The target was an HxlR family transcriptional regulator from Bacillales.

Target sequence: MDNKPDHCRVATTMEMIIGKWKIAIMLNLVHYGTMRFSELQHVMPGVTQKVLTSHLRDLEQEGIVERVVYPQVPPKVEYSMTEYGKSLQTILEMMHDWGEAHIQRKTQMLFSKGTDNQKDKNN

Starting nanobody (VHH), numbered sequentially along the chain: QVQLVESGGGLVQVGGSLRLSCVVSGSVSSLYVIGWYRQAPGKRREMVADIGLFDNLNYAGSVKGRFTISRDNAKKTSYLQMNNVKPEDTGVYYCRLRSYGDYWGQGTQVTVSS

This is the structural model for those sequences.
């Protein structure tokens, strides 16, 4: 059992946010504001209702997403990022920027390797 | 320091077409929502169309099928093609970019006349 109480906090964060759909939920709520379930599903092509429901529940339990139910017929349910959840926005944007730079670096390495005259032209 | 500059507004006859442009200058993350809002005299500013974080296109119901939003990432420019315009399309059209910050252009006037 490796249950270390004070291991890397980066790993703790990754465990909470891992998965493309959780990230998509958080980013959409940060950028669009308060949304209903159907609106979230509309801006997340390919997500199933079951997966979206499960992830919204997880994010609500972590205090990252707030769920508000208005008792009407049919009930109106809205989701939004909490103030605590909004603190993740900067982190997620920095991860995105790093990912873009990394892909660009890999692409440039492939082009440089593919255009290296030493390996291909003088055999 | 991000700046948004709209162009292409003006007078257009009912049923006609107009193309708006929004040029983004400054340093922005590639992770952003860009779109168009409008405000008619005496009314609240409303969303017209945007391009979401996964390149999904979103339209207000009142313009769906008539307007088309697009962008050219190389030119950092968003376009709003307005076809079959109606009198209720009259207003000031604003470009909006949401990234780490929330940025608005100064607006361009669109006037639909009969």
């Amino acid at each position: 059992m490796d249950n270390k109480p004070d291991h890397c906090r980066v790993a703790t964060t990754m465990e909470m946010i891992i998965g493309k759909w959780k990230i998509a939920i958080m980013l959409n709520l940060v950028h669009y504001g308060t949304m209903r379930f159907s609106e979230l599903q509309h801006v997340m092509p390919g997500v199933t209702q079951k997966v979206l429901t499960s992830h919204l529940r997880d994010l609500e339990q972590e205090g990252i997403v707030e769920r508000v139910v208005y008792p009407q017929v049919p009930p109106k349910v809205e989701y939004s990022m909490t103030e605590y959840g909004k603190s993740l926005q900067t982190i997620l944007e920095m991860m995105h920027d790093w990912g873009e730079a990394h892909i660009q670096r890999k692409t440039q390495m492939l082009f440089s390797k593919g255009t290296d005259n030493q390996k291909d032209k003088n055999n | 320091q991000v700046q948004l500059v709209e162009s292409g507004g003006g007078l257009v006859q009912v049923g006609g077409s107009l193309r708006l442009s929004c040029v983004v200058s400054g340093s922005v993350s590639s992770l952003y929502v860009i779109g168009w809002y409008r405000q008619a005299p005496g009314k609240r500013r409303e969303m017209v169309a945007d391009i979401g974080l996964f390149d999904n296109l979103n339209y207000a119901g009142s313009v769906k099928g008539r307007f088309t939003i697009s962008r050219d990432n190389a030119k950092k420019t968003s376009y709003l093609q307005m076809n079959n315009v109606k009198p209720e399309d009259t207003g000031v059209y604003y470009c909006r970019l949401r990234s780490y910050g929330d940025y608005w252009g100064q607006g361009t006037q669109v006037t639909v006349s009969s």

All structures and binding effects described here were predicted by computation, and none was measured.

## Trial 1

The predicted effect of Ser29→Arg/Val33→Ile, both in CDR1, was an increase in binding. The starting nanobody could not be placed reliably on the target. In the variant, Arg29 formed a salt bridge with target Glu93, and Ile33 lay against target His31 and Tyr32. Charge pairing and added nonpolar surface may both have helped, but their effects were not separated. This variant became the template.

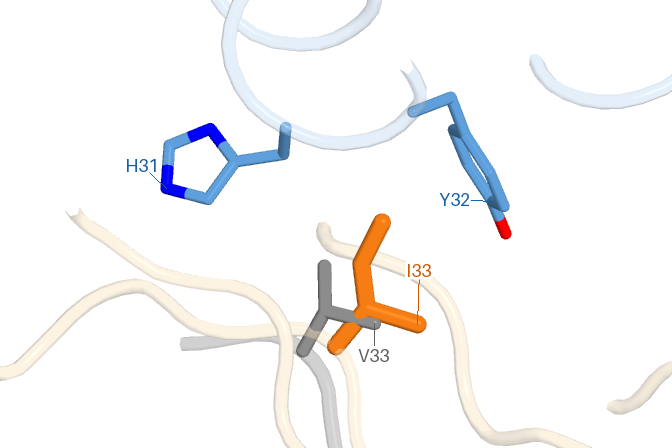
Val33→Ile beside target His31 and Tyr32, with the old side chain in gray, the new one in orange and target residues in blue. Dashes in these pictures mark polar contacts in a single prediction; the description keeps to bonds found in a majority of the models.

## Trial 2

Tyr32→Asn/Ile33→Trp in CDR1 was predicted to be a setback. In the template, binder Tyr32 only grazed target His31, while Ile33 rested on target His31 and Tyr32. The variant had no dependable binding geometry. Tryptophan may have been too bulky, or asparagine too polar, for this aromatic surface. The template was kept.

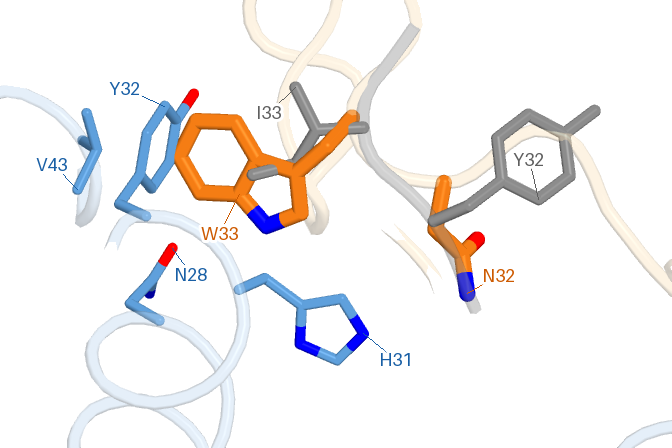
Tyr32→Asn/Ile33→Trp laid onto the template's pose, with target Asn28, His31, Tyr32 and Val43.

## Trial 3

For Phe54→Lys/Tyr100→Ser, the computation pointed to a large loss in affinity. Binder Phe54 (CDR2) had contacted target Ala24, and binder Tyr100 (CDR3) had leaned on target Gln89 and hydrogen-bonded to Thr90. The variant's placement was uncertain, plausibly because neither a charged chain nor a small hydroxyl could replace a broad aromatic ring. Neither mutation was retained.

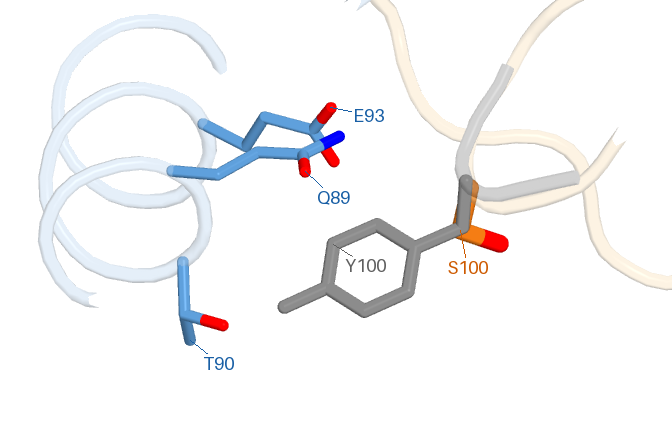
Tyr100→Ser laid onto the template's pose, with target Gln89, Thr90 and Glu93.

## Trial 4

In the Ile33→Met/Ser99→Ala variant, the binder's predicted hold on the target was weaker. Ile33 had sat against target His31 and Tyr32, whereas Ser99 (CDR3) had only brushed His31. No reliable complex emerged. Flexible methionine may have fitted less well than branched isoleucine, although losing the serine hydroxyl could also have mattered. The template was unchanged.

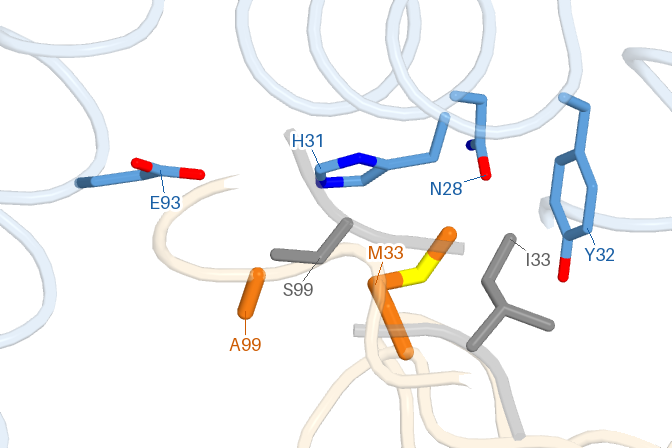
Ile33→Met/Ser99→Ala, with target Asn28, His31, Tyr32 and Glu93.

## Trial 5

The modelled effect of Arg29→Asp/Ser30→Arg was a large decrease in binding. These CDR1 positions had supplied a salt bridge to target Glu93 and a hydrogen bond to target Asp97, respectively. The variant could not be positioned with confidence. Asp29 probably faced repulsion from this acidic patch, and an arginine one position along evidently did not compensate. Both mutations were discarded.

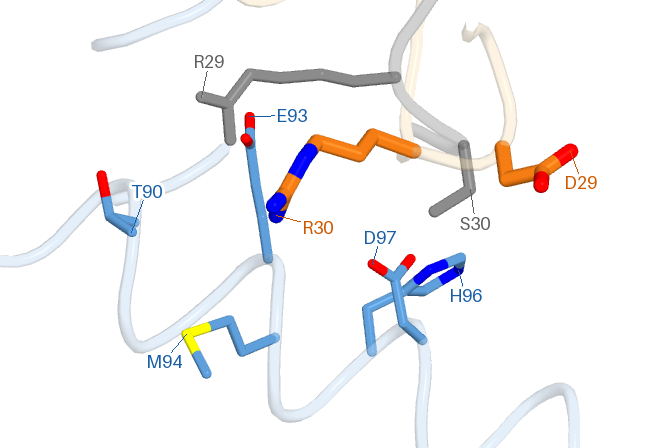
Arg29→Asp/Ser30→Arg, with target Thr90, Glu93, Met94, His96 and Asp97.

## Trial 6

Leu53→Ile in CDR2 was predicted to make little difference. Leucine had contacted target Leu27, Asn28 and His31. Isoleucine kept Leu27 and His31 but lost Asn28, while binder Phe54 gained contact with Leu27. The site therefore seemed to accept either aliphatic shape. The template kept Leu53.

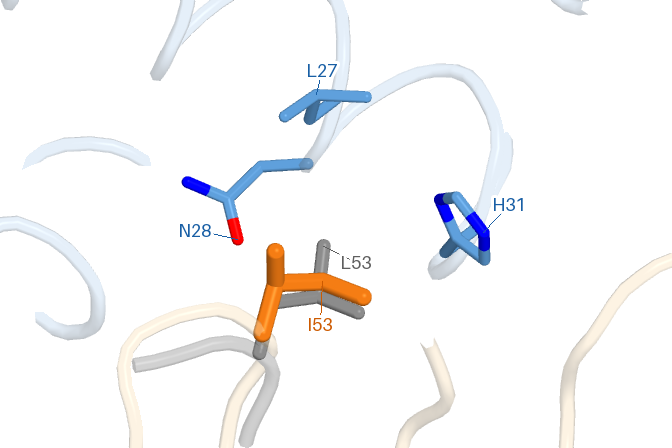
Leu53→Ile, with target Leu27, Asn28 and His31.

## Trial 7

The computed result for Arg98→Lys in CDR3 was a probable loss in affinity. Arg98 had lain against target Tyr32, and with lysine the binding mode became uncertain. Because the charge was preserved, the shape or contact surface of the side chain seemed the likelier cause. The mutation was not adopted.

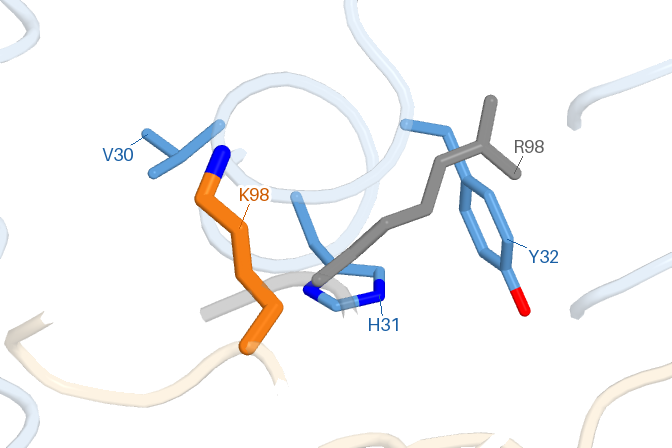
Arg98→Lys, with target Val30, His31 and Tyr32.

## Trial 8

In the Asp50→Asn/Ser99→Arg variant, the modelled grip on the target was much weaker. Asp50 (CDR2) had made only marginal contact with target Tyr32, as had Ser99 with target His31. The variant had no well-defined placement. Such slight contacts did not explain so large an effect, though lost negative charge or crowding by arginine might have contributed. The template stood.

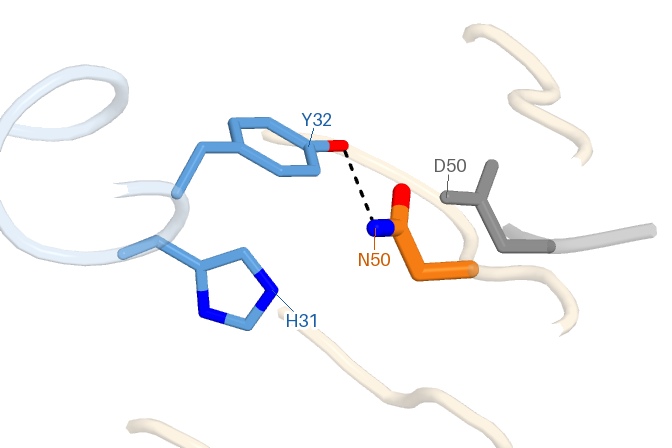
Asp50→Asn, with target His31 and Tyr32.

## Trial 9

The predicted change in binding for Arg98→Leu was negligible. Leucine preserved arginine's contact with target Tyr32 and added one with target His31. Taken with the lysine result, this suggested that position 98 needed a suitable surface against these rings more than a positive charge. Arg98 remained in the template.

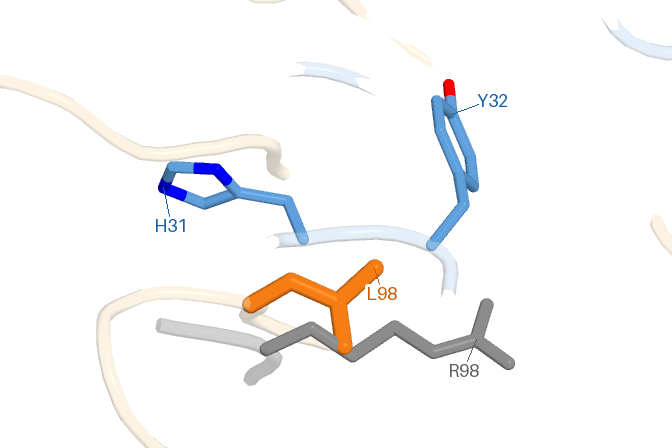
Arg98→Leu, with target His31 and Tyr32.

## Trial 10

Ser30→Asp/Leu53→Asn was predicted to be a major setback. Binder Ser30 had hydrogen-bonded to target Asp97, and Leu53 had nestled against target Leu27, Asn28 and His31. The variant lacked a trustworthy pose. Like charges at the first site and a polar amide at the largely nonpolar second site were both plausible causes. Neither mutation was kept.

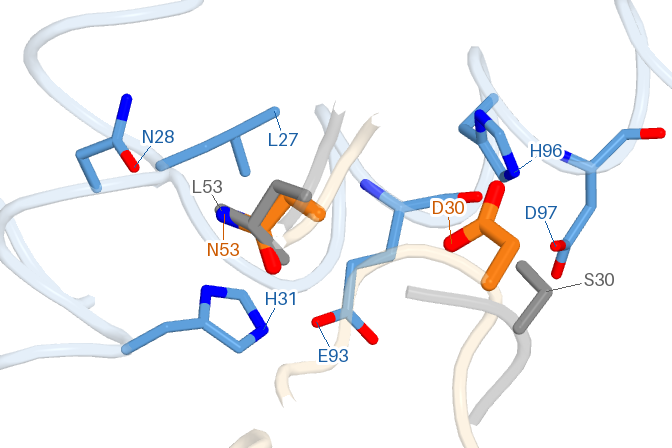
Ser30→Asp/Leu53→Asn laid onto the template's pose, with target Leu27, Asn28, His31, Glu93, His96 and Asp97.

## Trial 11

For Ser30→Asp/Ile33→Asn, the calculation indicated a large drop in affinity. The mutations replaced the hydrogen-bond donor to target Asp97 and the nonpolar partner of target His31 and Tyr32, and no convincing complex was obtained. A second poor result with Asp30 was consistent with charge repulsion, but that mutation was again not isolated. The template was retained.

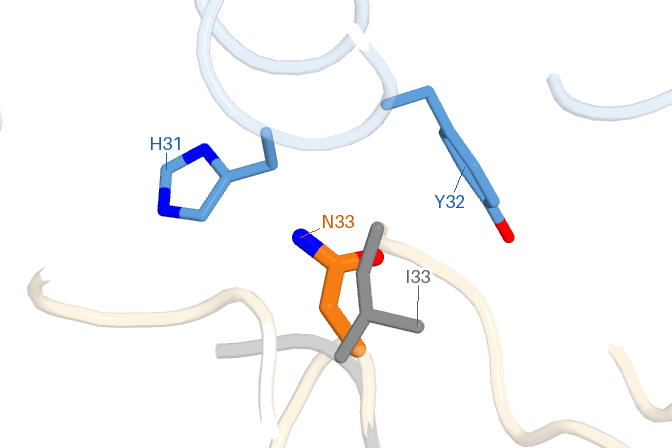
Ile33→Asn laid onto the template's pose, with target His31 and Tyr32.

## Trial 12

In the Arg29→Ser/Leu53→Pro variant, the expected hold on the target was weaker. Arg29 had paired with target Glu93, and Leu53 had covered target Leu27, Asn28 and His31. The variant's position was unresolved. Serine could not form the salt bridge, and proline may have shortened the nonpolar contact or distorted CDR2. The pair was not carried forward.

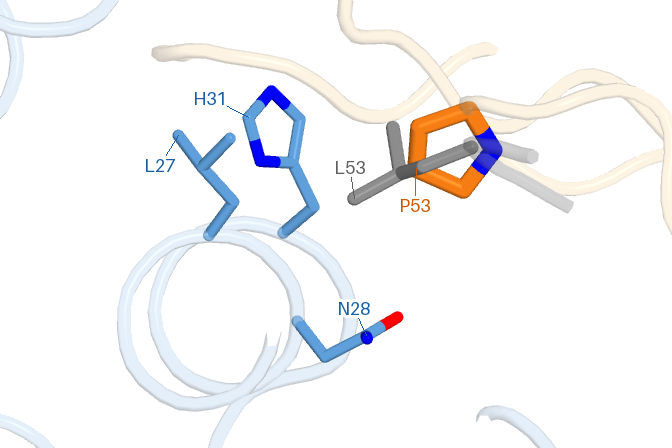
Leu53→Pro laid onto the template's pose, with target Leu27, Asn28 and His31.

## Trial 13

The computed effect of binder Tyr32→Leu in CDR1 was an increase in binding. The tyrosine had scarcely reached target His31, whereas leucine settled against target Glu93 and His96, and the pose shifted. Binder Leu53 gained contact with target Ala24 and binder Phe54 with target Trp21, while binder Arg96 hydrogen-bonded to the backbone of target His31. Binder Leu31 lost target Leu27 and His96, and Ile33 lost target Tyr32. The smaller, nonpolar side chain probably allowed a better overall seating. This variant became the template.

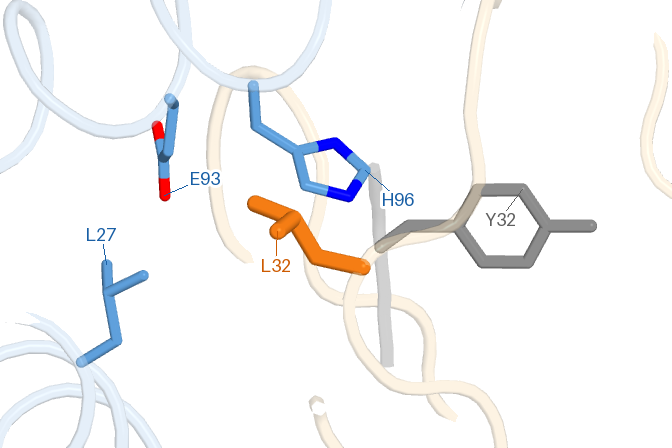
Tyr32→Leu with the old binder laid onto the new pose, showing target Leu27, Glu93 and His96.

## Trial 14

Asp50→His in CDR2 was predicted to be a severe setback. In the shifted template, Asp50 both rested against target Tyr32 and hydrogen-bonded to it. With histidine, the binder could no longer be placed reliably. A compact carboxylate probably suited the tyrosine hydroxyl better than a bulkier ring, and the earlier Asn50 variant had also lacked this charge. Asp50 was kept.

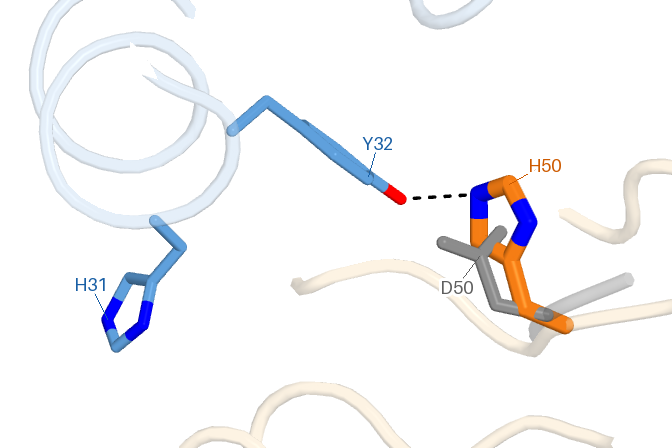
Asp50→His, with target His31 and Tyr32.

## Trial 15

For Arg98→Leu/Asp102→Lys in CDR3, the modelling indicated a large gain in affinity. Arg98 had hydrogen-bonded to target His31 and the Val30 backbone, lain along His31 and Glu93, and formed a salt bridge with Glu93. Leu98 instead made nonpolar contacts with target Leu27 and His31. Asp102 had lacked a consistent partner, whereas Lys102 contacted target Val30.

Binder Arg29 took over the salt bridge to Glu93 and lay along target Glu93 and His96. Contacts were lost between binder Ser30 and target Glu100, binder Leu32 and target His96, and binder Tyr100 and target Met94. Leu98 may have freed Glu93 for Arg29, but it had been neutral alone in the earlier pose, so neither mutation could be credited separately. This variant became the template.

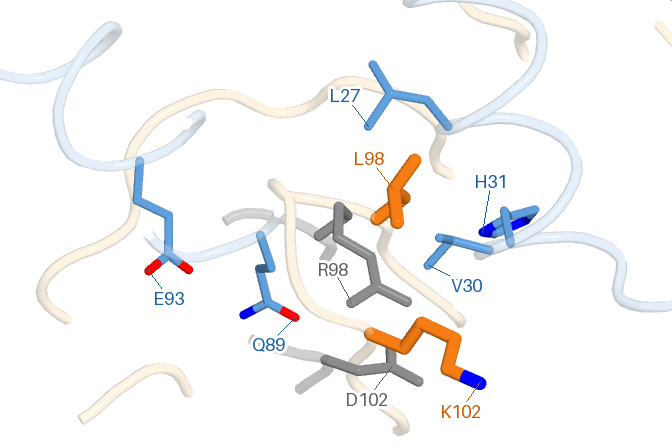
Arg98→Leu/Asp102→Lys, with target Leu27, Val30, His31, Gln89 and Glu93.

## Trial 16

In the Asn56→Leu/Asn58→Thr variant, the predicted hold on the target was far weaker. In CDR2, Asn56 had contacted target Pro45, and Asn58 had skimmed target Tyr32, His42 and Val43. Leu56 reached both Val43 and Pro45, but Thr58 had no persistent contact. Binder Phe54 lost target Met44 and Pro45, and Arg29 lost target His96. Leucine may have displaced Phe54, although a role for Thr58 could not be excluded. The template was kept.

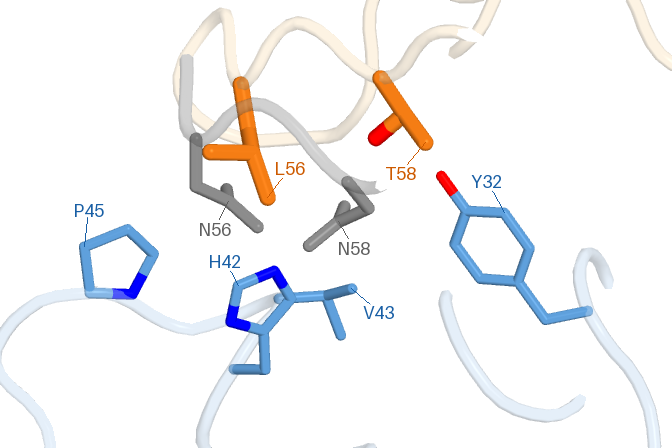
Asn56→Leu/Asn58→Thr, with target Tyr32, His42, Val43 and Pro45.

## Final design and target preferences

The best design came from trial 15 and carried Ser29→Arg/Tyr32→Leu/Val33→Ile/Arg98→Leu/Asp102→Lys. It had a confidently modelled interface and was predicted to bind far better than the starting nanobody.

Final sequence: QVQLVESGGGLVQVGGSLRLSCVVSGSVRSLLIIGWYRQAPGKRREMVADIGLFDNLNYAGSVKGRFTISRDNAKKTSYLQMNNVKPEDTGVYYCRLLSYGKYWGQGTQVTVSS

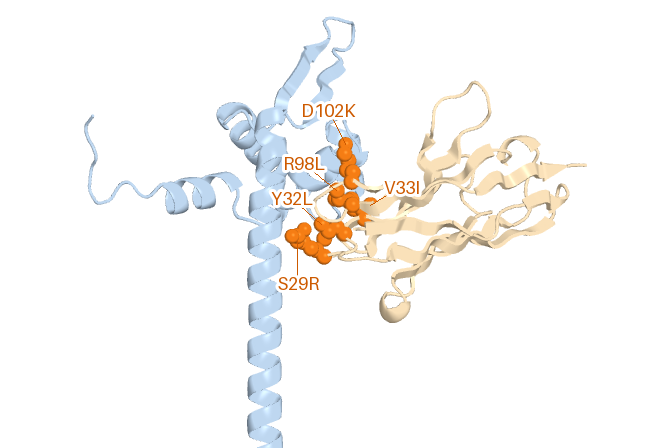
The whole final complex, with the target in pale blue, the binder in pale orange and side chains that differ from the start as orange spheres.

The predictions favored aliphatic side chains around target Leu27 and His31. Binder Leu32 contacted Leu27, Ile33 contacted His31, Leu98 contacted both, and Leu53 bridged target Ala24 and Leu27. Aromatic residues flanked this center: binder Phe54 met target Trp21, Ala24, Met44 and Pro45, while binder Tyr100 lay on target Leu92, Glu93 and His96 and hydrogen-bonded to His96.

The favored polar anchors were binder Arg29, salt-bridged to target Glu93 and Asp97, binder Asp50, hydrogen-bonded to target Tyr32, and binder Arg96, hydrogen-bonded to the target His31 backbone. Binder Asn56 and Lys102 added contacts with target Pro45 and Val30, respectively.

The predictions disfavored histidine at binder position 50 and, in the earlier pose, lysine at 98. Paired mutations also argued, less directly, against acidic residues at 29 or 30, replacing Ile33, asparagine or proline at 53, removing the rings at 54 and 100, and altering Asn56 and Asn58 together.